Designing a minibinder for a mycobacterial antibiotic biosynthesis monooxygenase

The surface that the binder covers on this Mycobacterium antibiotic biosynthesis monooxygenase is a patch of loop, helix and strand, formed mostly by a proline-rich stretch near the C-terminus. The binder is a helical protein of 63 residues. All structures and outcomes here are computed rather than measured, so even a believable effect on binding remains a prediction.

The target sequence is: MTVTVTLELRFKPEEVAAGRELMGRTLEVTRAFEGNVRTYTLVDADDEAHWLIYEIWESVEADDAYRAFRAGEGKVTQLPPLLAAPPVKTRYVDSDI

The starting binder is: SGFFKNLTDEDVAYTVMINRGWYRDAGLTRAEARTRLEHYADFETIPLSEAEIERLLDMIEAN

Here is the predicted structure of the unmutated complex.
């Protein structure tokens, strides 16, 4: 069963350009990761520093494997210093409606 | 330190530093700071007990 994960990012205003470059490289790996169905990079129309990464994974197991990779060998240590707040991650399952 | 089950001393220092930067200047209540710390821990996949969370919050709030 597919799952959807949103990752809300709030960059420091002065770090948006650096954040854009870092996320470009980071999400290349995400999109190539086994079980990633689709990943969208969304930017708040009223605030260029406020982003939503919208990820669709084939299963909970695929998402879990990706998160484990990012907790270990794939850790993006450069990301937290660019942020004005910690990322907010939420995982959703499909509704019957 | 031996208090934290899943963090080295270096991990603890980093966690305190990065979380201080996120909310000291924002004027957050302790409850709001806890929410941000929990978001950080979830993002980093760091399992923390309630006691560990309280200890980190005390360290983050200390001058």
């Amino acid at each position: 069963m597919t799952v959807t994960v949103t990752l809300e990012l709030r960059f420091k205003p002065e770090e948006v350009a650096a954040g854009r470059e870092l996320m470009g490289r980071t999400l290349e790996v995400t999109r190539a990761f086994e079980g990633n169905v689709r990943t969208y990079t969304l930017v708040d129309a009223d605030d260029e520093a406020h982003w939503l990464i919208y990820e669709i994974w084939e299963s909970v197991e695929a998402d879990d494997a990706y998160r484990a990779f990012r907790a270990g060998e794939g850790k993006v240590t450069q990301l937290p210093p660019l942020l004005a707040a910690p990322p907010v991650k939420t995982r959703y399952v499909d509704s019957d409606i | 330190s031996g208090f934290f089950k899943n963090l080295t001393d270096e991990d603890v220092a980093y966690t305190v530093m990065i979380n201080r930067g996120w909310y000291r200047d924002a004027g957050l209540t302790r409850a709001e700071a806890r929410t941000r710390l929990e978001h950080y821990a979830d993002f980093e996949t760091i399992p923390l007990s309630e006691a560990e969370i309280e200890r980190l919050l005390d360290m983050i709030e200390a001058n």

At the start, Ile18 and Trp22 in the binder's first helix lie against the target between Pro80 and Pro86. The second helix contributes Arg36, His39 and Phe43, while its Asp42 and Glu44 form salt bridges with target Lys89 and Lys75. Just beyond it, binder Thr45 rests on target Ala71. Each round makes a mutation in the running best, initially the starting binder, and compares the two.

What does Y40D, in the binder's second helix, do to the design? By the model, it becomes far less likely to bind. Tyr40 only grazes target Pro86, yet with aspartate there is no reliable placement of the binder. So light a contact does not explain the loss. The ring may help hold the binder's own structure together, which a short, charged side chain would do poorly.

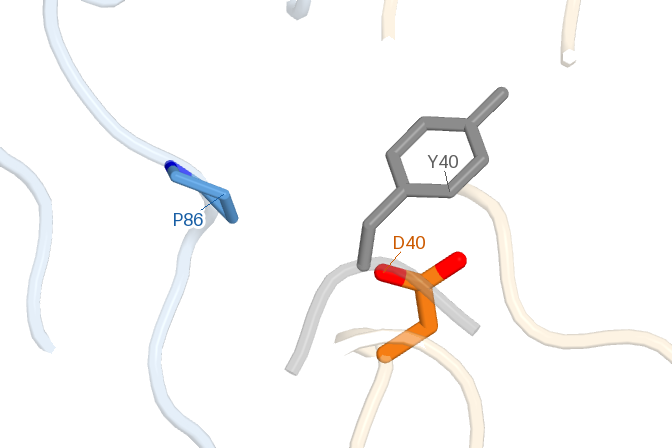
Y40D is shown near target Pro86, with the old side chain in gray, the new one in orange and the target's residues in blue. These views use one predicted model apiece and draw its polar contacts as dashes; a bond that most other predictions lack is treated as absent in the text.

How does the charge reversal R36E fare in the same helix? The model finds this variant much less likely to bind. Arg36 lies against target Ala85 and Pro86, whereas the glutamate version has no dependable pose. Arginine can cover nonpolar surface with its long stem and flat tip. Glutamate offers less of that surface and may bring a negative charge too close to the patch.

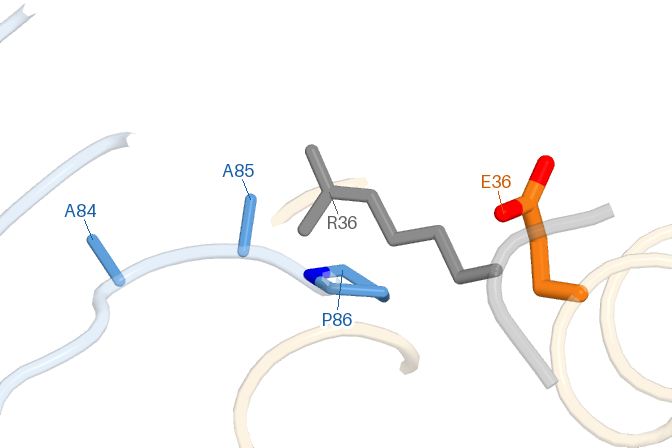
R36E appears beside target Ala84, Ala85 and Pro86.

What follows from I18V, in the first helix? Binding is less likely, by the model. Ile18 sits against the rings of target Pro80 and Pro81, while valine just brushes Pro80. It is only one carbon smaller, but that carbon seems to supply the reach needed for a close fit.

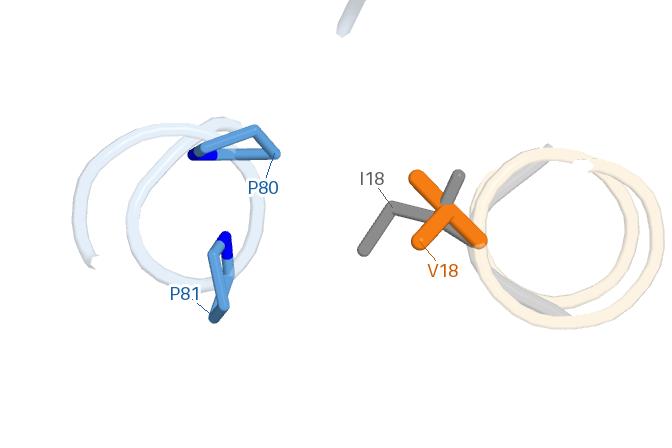
I18V is drawn with target Pro80 and Pro81.

Where does H39S leave the design? It is far less likely to bind, according to the model. In the second helix, His39 rests on target Pro86 and Val88, and with serine the complex cannot be placed with confidence. Serine keeps some polarity but is probably too short to cover this surface.

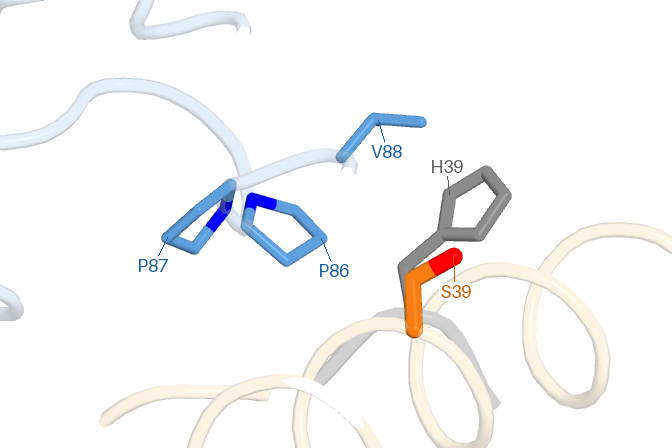
H39S is seen alongside target Pro86, Pro87 and Val88.

And what of H39L at the same position? The model rates it much less likely to bind than the running best. Leucine might seem a natural partner for the target's Pro86 and Val88, which histidine touches, but it yields no trustworthy pose. Nonpolar bulk is apparently not enough, and its branched shape or lack of a polar end may be the difficulty.

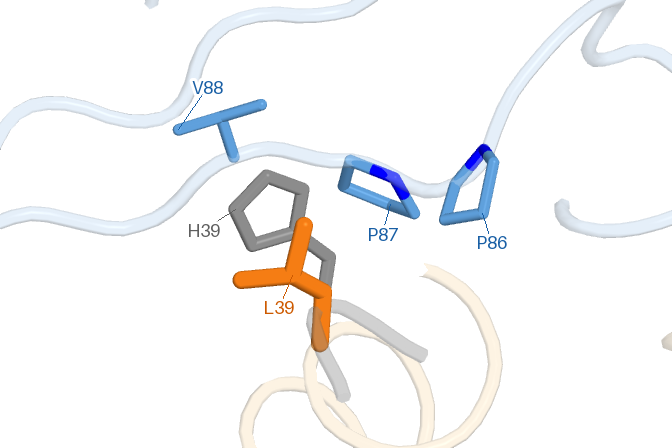
H39L is shown with target Pro86, Pro87 and Val88.

What is the effect of F43L, farther along the second helix? The modelled likelihood of binding falls sharply. Phe43 nestles among target Leu7, Leu79 and Pro87, bridging residues that are far apart in sequence. With leucine, no convincing arrangement emerges. Both side chains are hydrophobic, so the size and flat shape of the ring probably matter.

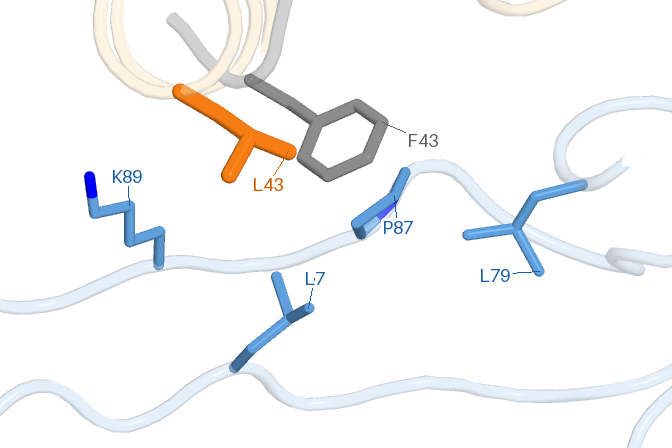
F43L appears among target Leu7, Leu79, Pro87 and Lys89.

How does W22Y, an exchange of aromatics in the first helix, turn out? The variant is less likely to bind, by the model. Trp22 lies over target Pro80 and the run from Leu83 to Pro86, and hydrogen bonds to the Leu83 backbone. Tyrosine keeps the packing along that run but bonds to the Pro80 backbone instead, and binder His39 loses its contact with target Pro86. The smaller ring, with its donor in a different place, seems to seat the binder less well.

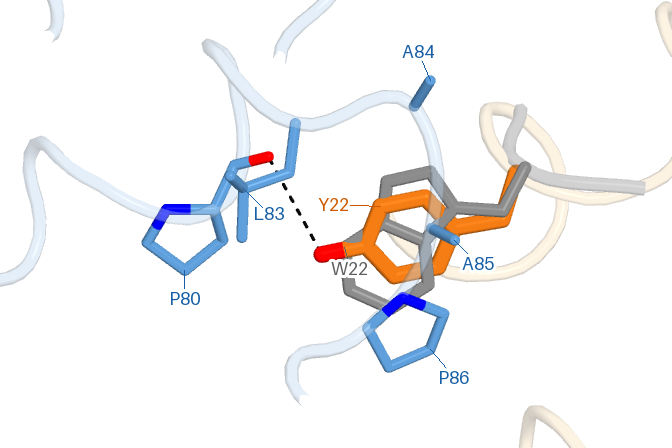
W22Y is drawn against target Pro80 and Leu83 through Pro86.

What happens with I18L? The model judges binding less likely. Leucine still packs against target Pro80 but gives up the Pro81 contact that isoleucine makes. The two side chains have the same atoms and branch at different points. Together with the valine result, this suggests that the proline pair selects for shape as well as size.

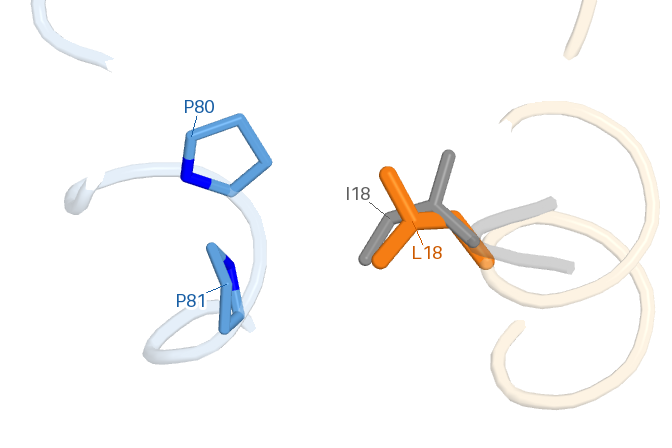
I18L is seen next to target Pro80 and Pro81.

What comes of E44L, at the end of the second helix? This design is less likely to bind, by the model. Glu44 forms a salt bridge with target Lys75, while leucine finds no lasting partner on the target. Losing the charge pair is the simplest explanation, since a nonpolar side chain offers little to a lysine's charged tip.

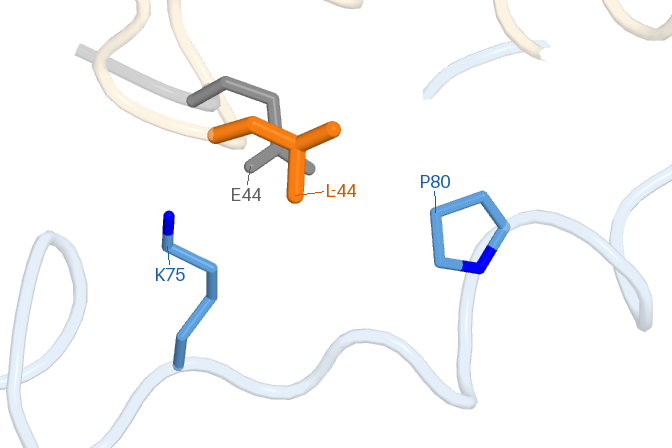
E44L is shown near target Lys75 and Pro80.

How does the design respond to Y40A? In the model it is far less likely to bind. As with aspartate, removing a ring that only skims target Pro86 leaves no reliable pose. Alanine is uncharged and suits helices, so charge alone cannot account for both results. The tyrosine's bulk probably supports the binder's fold or its neighboring side chains.

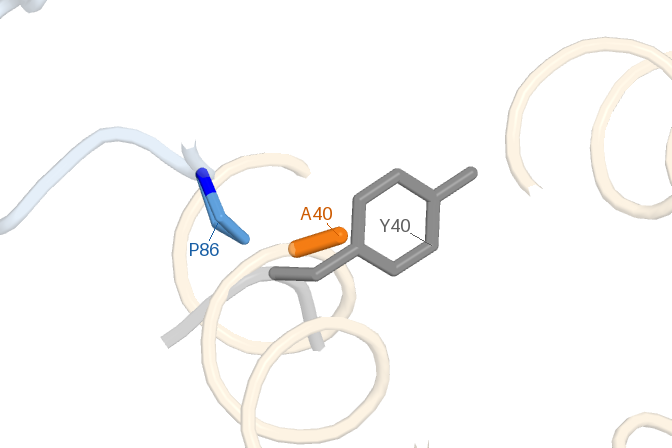
Y40A appears beside target Pro86.

What does H39Q do? It makes the design more likely to bind, by the model, and is carried forward in the running best. Glutamine keeps histidine's contact with target Pro86 and drops the one with Val88, so added contacts do not explain the gain. Unlike serine or leucine, it combines reach with a polar end, which may suit a position partly open to water.

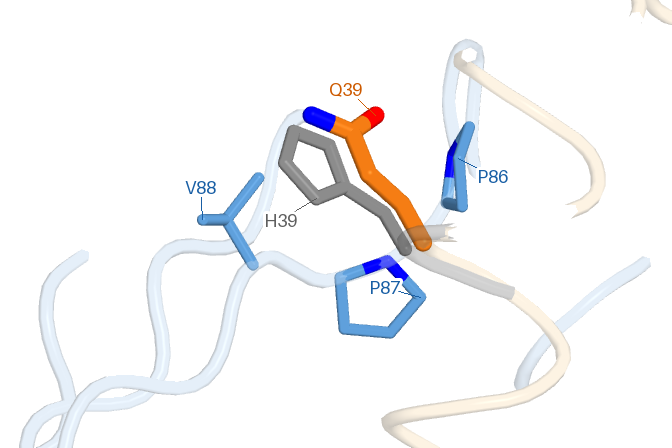
H39Q is drawn with target Pro86, Pro87 and Val88.

With Gln39 in place, how does Y14F fare in the first helix? The model considers it less likely to bind. In the running best, Tyr14 hydrogen bonds to the backbone of target Thr77. Phenylalanine lacks the hydroxyl and makes only glancing contact with Thr77, Pro80 and Pro81. A large ring without its polar tip may be a poor match for this spot.

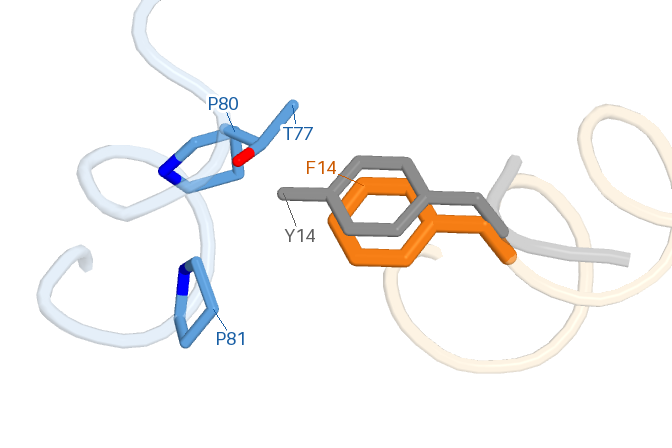
Y14F is seen near target Thr77, Pro80 and Pro81.

What is the result of R36W? The design is far more likely to bind, by the model, and the running best now carries H39Q/R36W. Before the mutation, Arg36 hydrogen bonds to the backbone of target Ala84 and packs against Ala85 and Pro86. Tryptophan keeps the packing without the bond, and binder Trp22 stops packing against target Leu83. The contacts alone do not explain so large a gain, but a broad, rigid ring may cover the alanine and proline better than a flexible, charged chain.

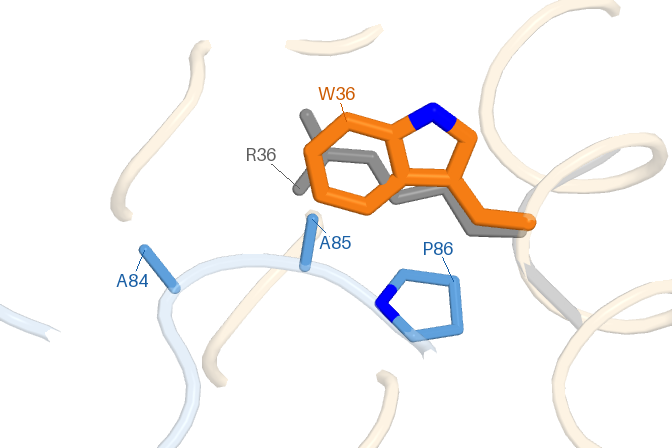
R36W is shown against target Ala84, Ala85 and Pro86.

How does Q39R compare with this running best? It is about as likely to bind, by the model, and Gln39 stays. Arginine retains the contact with target Pro86 and also reaches Val88. Touching Val88 evidently brings no clear advantage, and the result fits the idea that this position accepts longer side chains with polar ends.

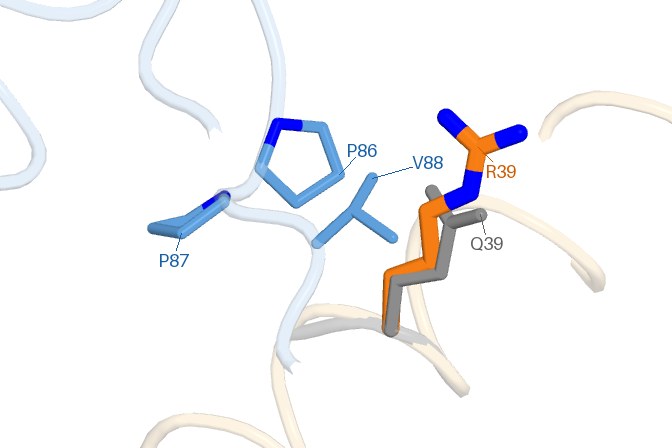
Q39R appears with target Pro86, Pro87 and Val88.

What does Y14F do now that the binder has Trp36? Here the model finds it far less likely to bind. The hydrogen bond from Tyr14 to the target's Thr77 backbone disappears, and phenylalanine keeps no stable contact with the target. The direction matches the earlier round, but the size of the penalty appears to depend on the rest of the design.

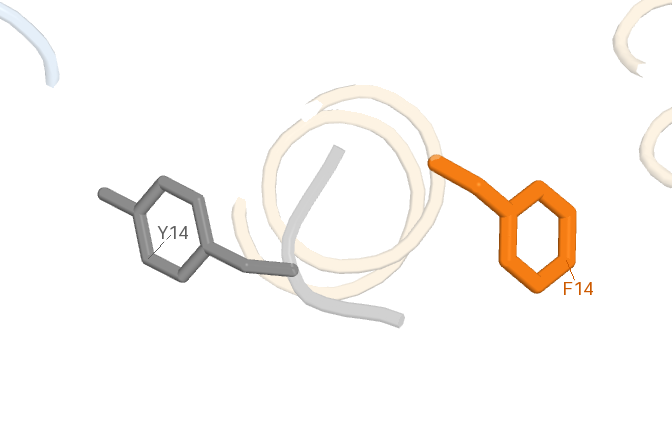
Y14F is drawn with the old binder laid onto the new pose, with no target residue close enough to appear.

And how does Y14T turn out? The modelled likelihood of binding is essentially unchanged, and the running best keeps Tyr14. Threonine also loses the bond to target Thr77 and has no persistent target contact, while binder Trp22 regains its packing against target Leu83. The hydrogen bond therefore seems dispensable. Phenylalanine's penalty may instead come from leaving a large, wholly nonpolar ring where a hydroxyl-bearing side chain is more at home.

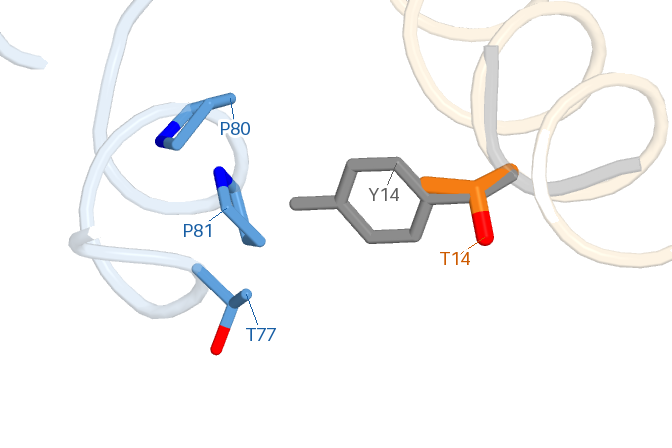
Y14T is seen beside target Thr77, Pro80 and Pro81.

What follows from W22E? Binding becomes much less likely, by the model. In the running best, Trp22 hydrogen bonds to the target's Leu83 backbone and covers Ala84, Ala85 and Pro86. The glutamate variant has no credible pose. Its charged side chain can neither supply the broad ring face nor donate a hydrogen bond, which probably explains why it fares worse than tyrosine did.

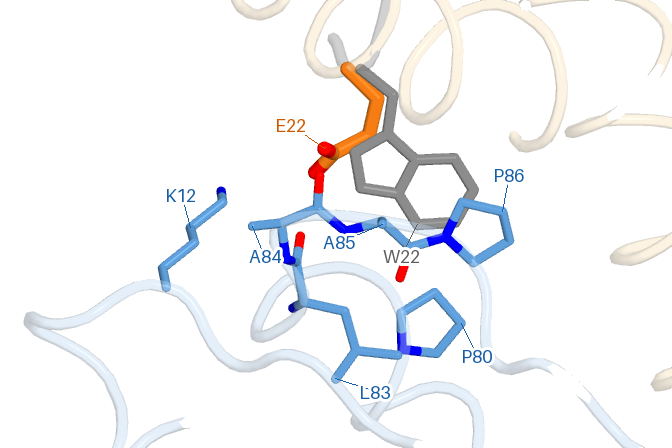
W22E is laid onto the earlier design's pose, near target Lys12, Pro80 and Leu83 through Pro86.

Where does F43I take the design? The model makes it far less likely to bind. The fit of Phe43 against target Leu7, Leu79 and Pro87 gives way to an uncertain placement of the whole binder. Isoleucine does not stand in for the ring any more than leucine did, suggesting that moving an aliphatic branch cannot make up for the missing breadth.

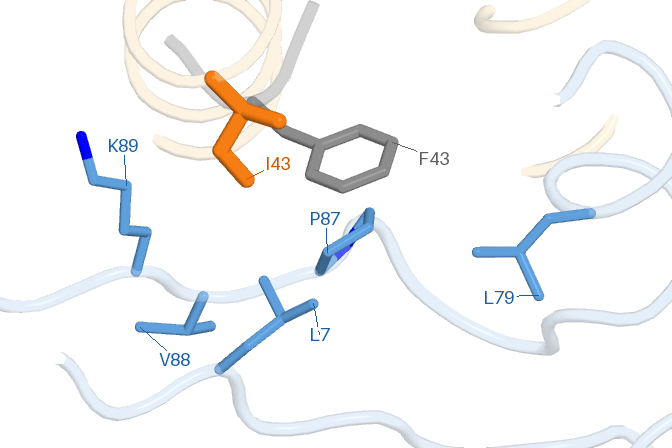
F43I is shown among target Leu7, Leu79, Pro87, Val88 and Lys89.

What is the effect of F43Q? This variant is much less likely to bind, according to the model. Glutamine replaces the ring that meets target Leu7, Leu79 and Pro87, and no dependable pose results. A flexible amide is probably a poor filler for this hydrophobic site, even though the same side chain suits binder position 39, one turn away.

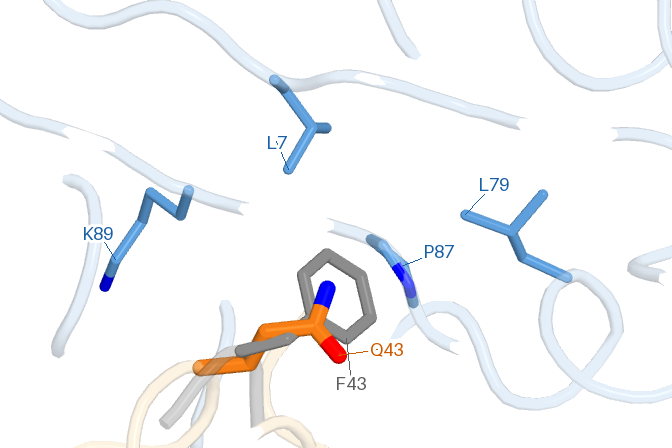
F43Q is laid onto the earlier design's pose, beside target Leu7, Leu79, Pro87 and Lys89.

The best design overall is H39Q/R36W. By the model it is far more likely to bind than the starting binder, and its interface is predicted with confidence.

Its sequence is: SGFFKNLTDEDVAYTVMINRGWYRDAGLTRAEARTWLEQYADFETIPLSEAEIERLLDMIEAN

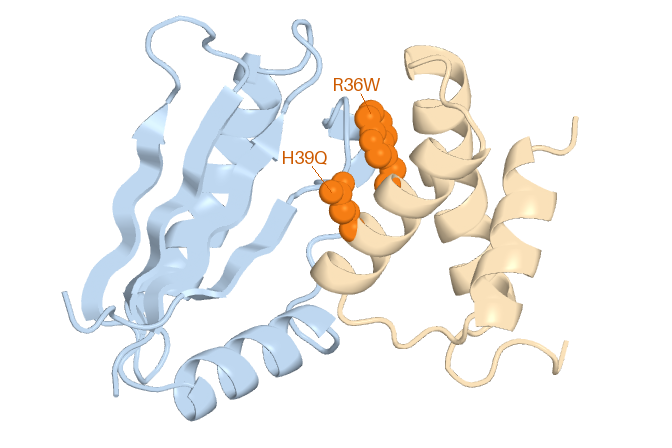
The whole final complex shows the target in pale blue, the binder in pale orange and the side chains that differ from the start as orange spheres.

Against this target, the predictions favor broad, closely fitted side chains over the proline-rich stretch. Binder position 22 does best with tryptophan, which covers target Ala84 to Pro86 and bonds to the Leu83 backbone. Position 36 also favors tryptophan, against target Ala85 and Pro86. Position 43 calls for phenylalanine among target Leu7, Leu79 and Pro87, and position 18 for isoleucine on target Pro80 and Pro81. Binder Tyr40, which packs against target Pro80 in the final design, is worth keeping too.

Around these, the predictions favor polar groups: glutamine or arginine at binder position 39, and tyrosine or threonine at 14. Glutamate at 44 is preferred to leucine, although its salt bridge is not among the final design's contacts. The changes to avoid are acidic residues at 22, 36 or 40, smaller replacements at 18, 22, 40 or 43, leucine at 18, serine or leucine at 39, and phenylalanine at 14.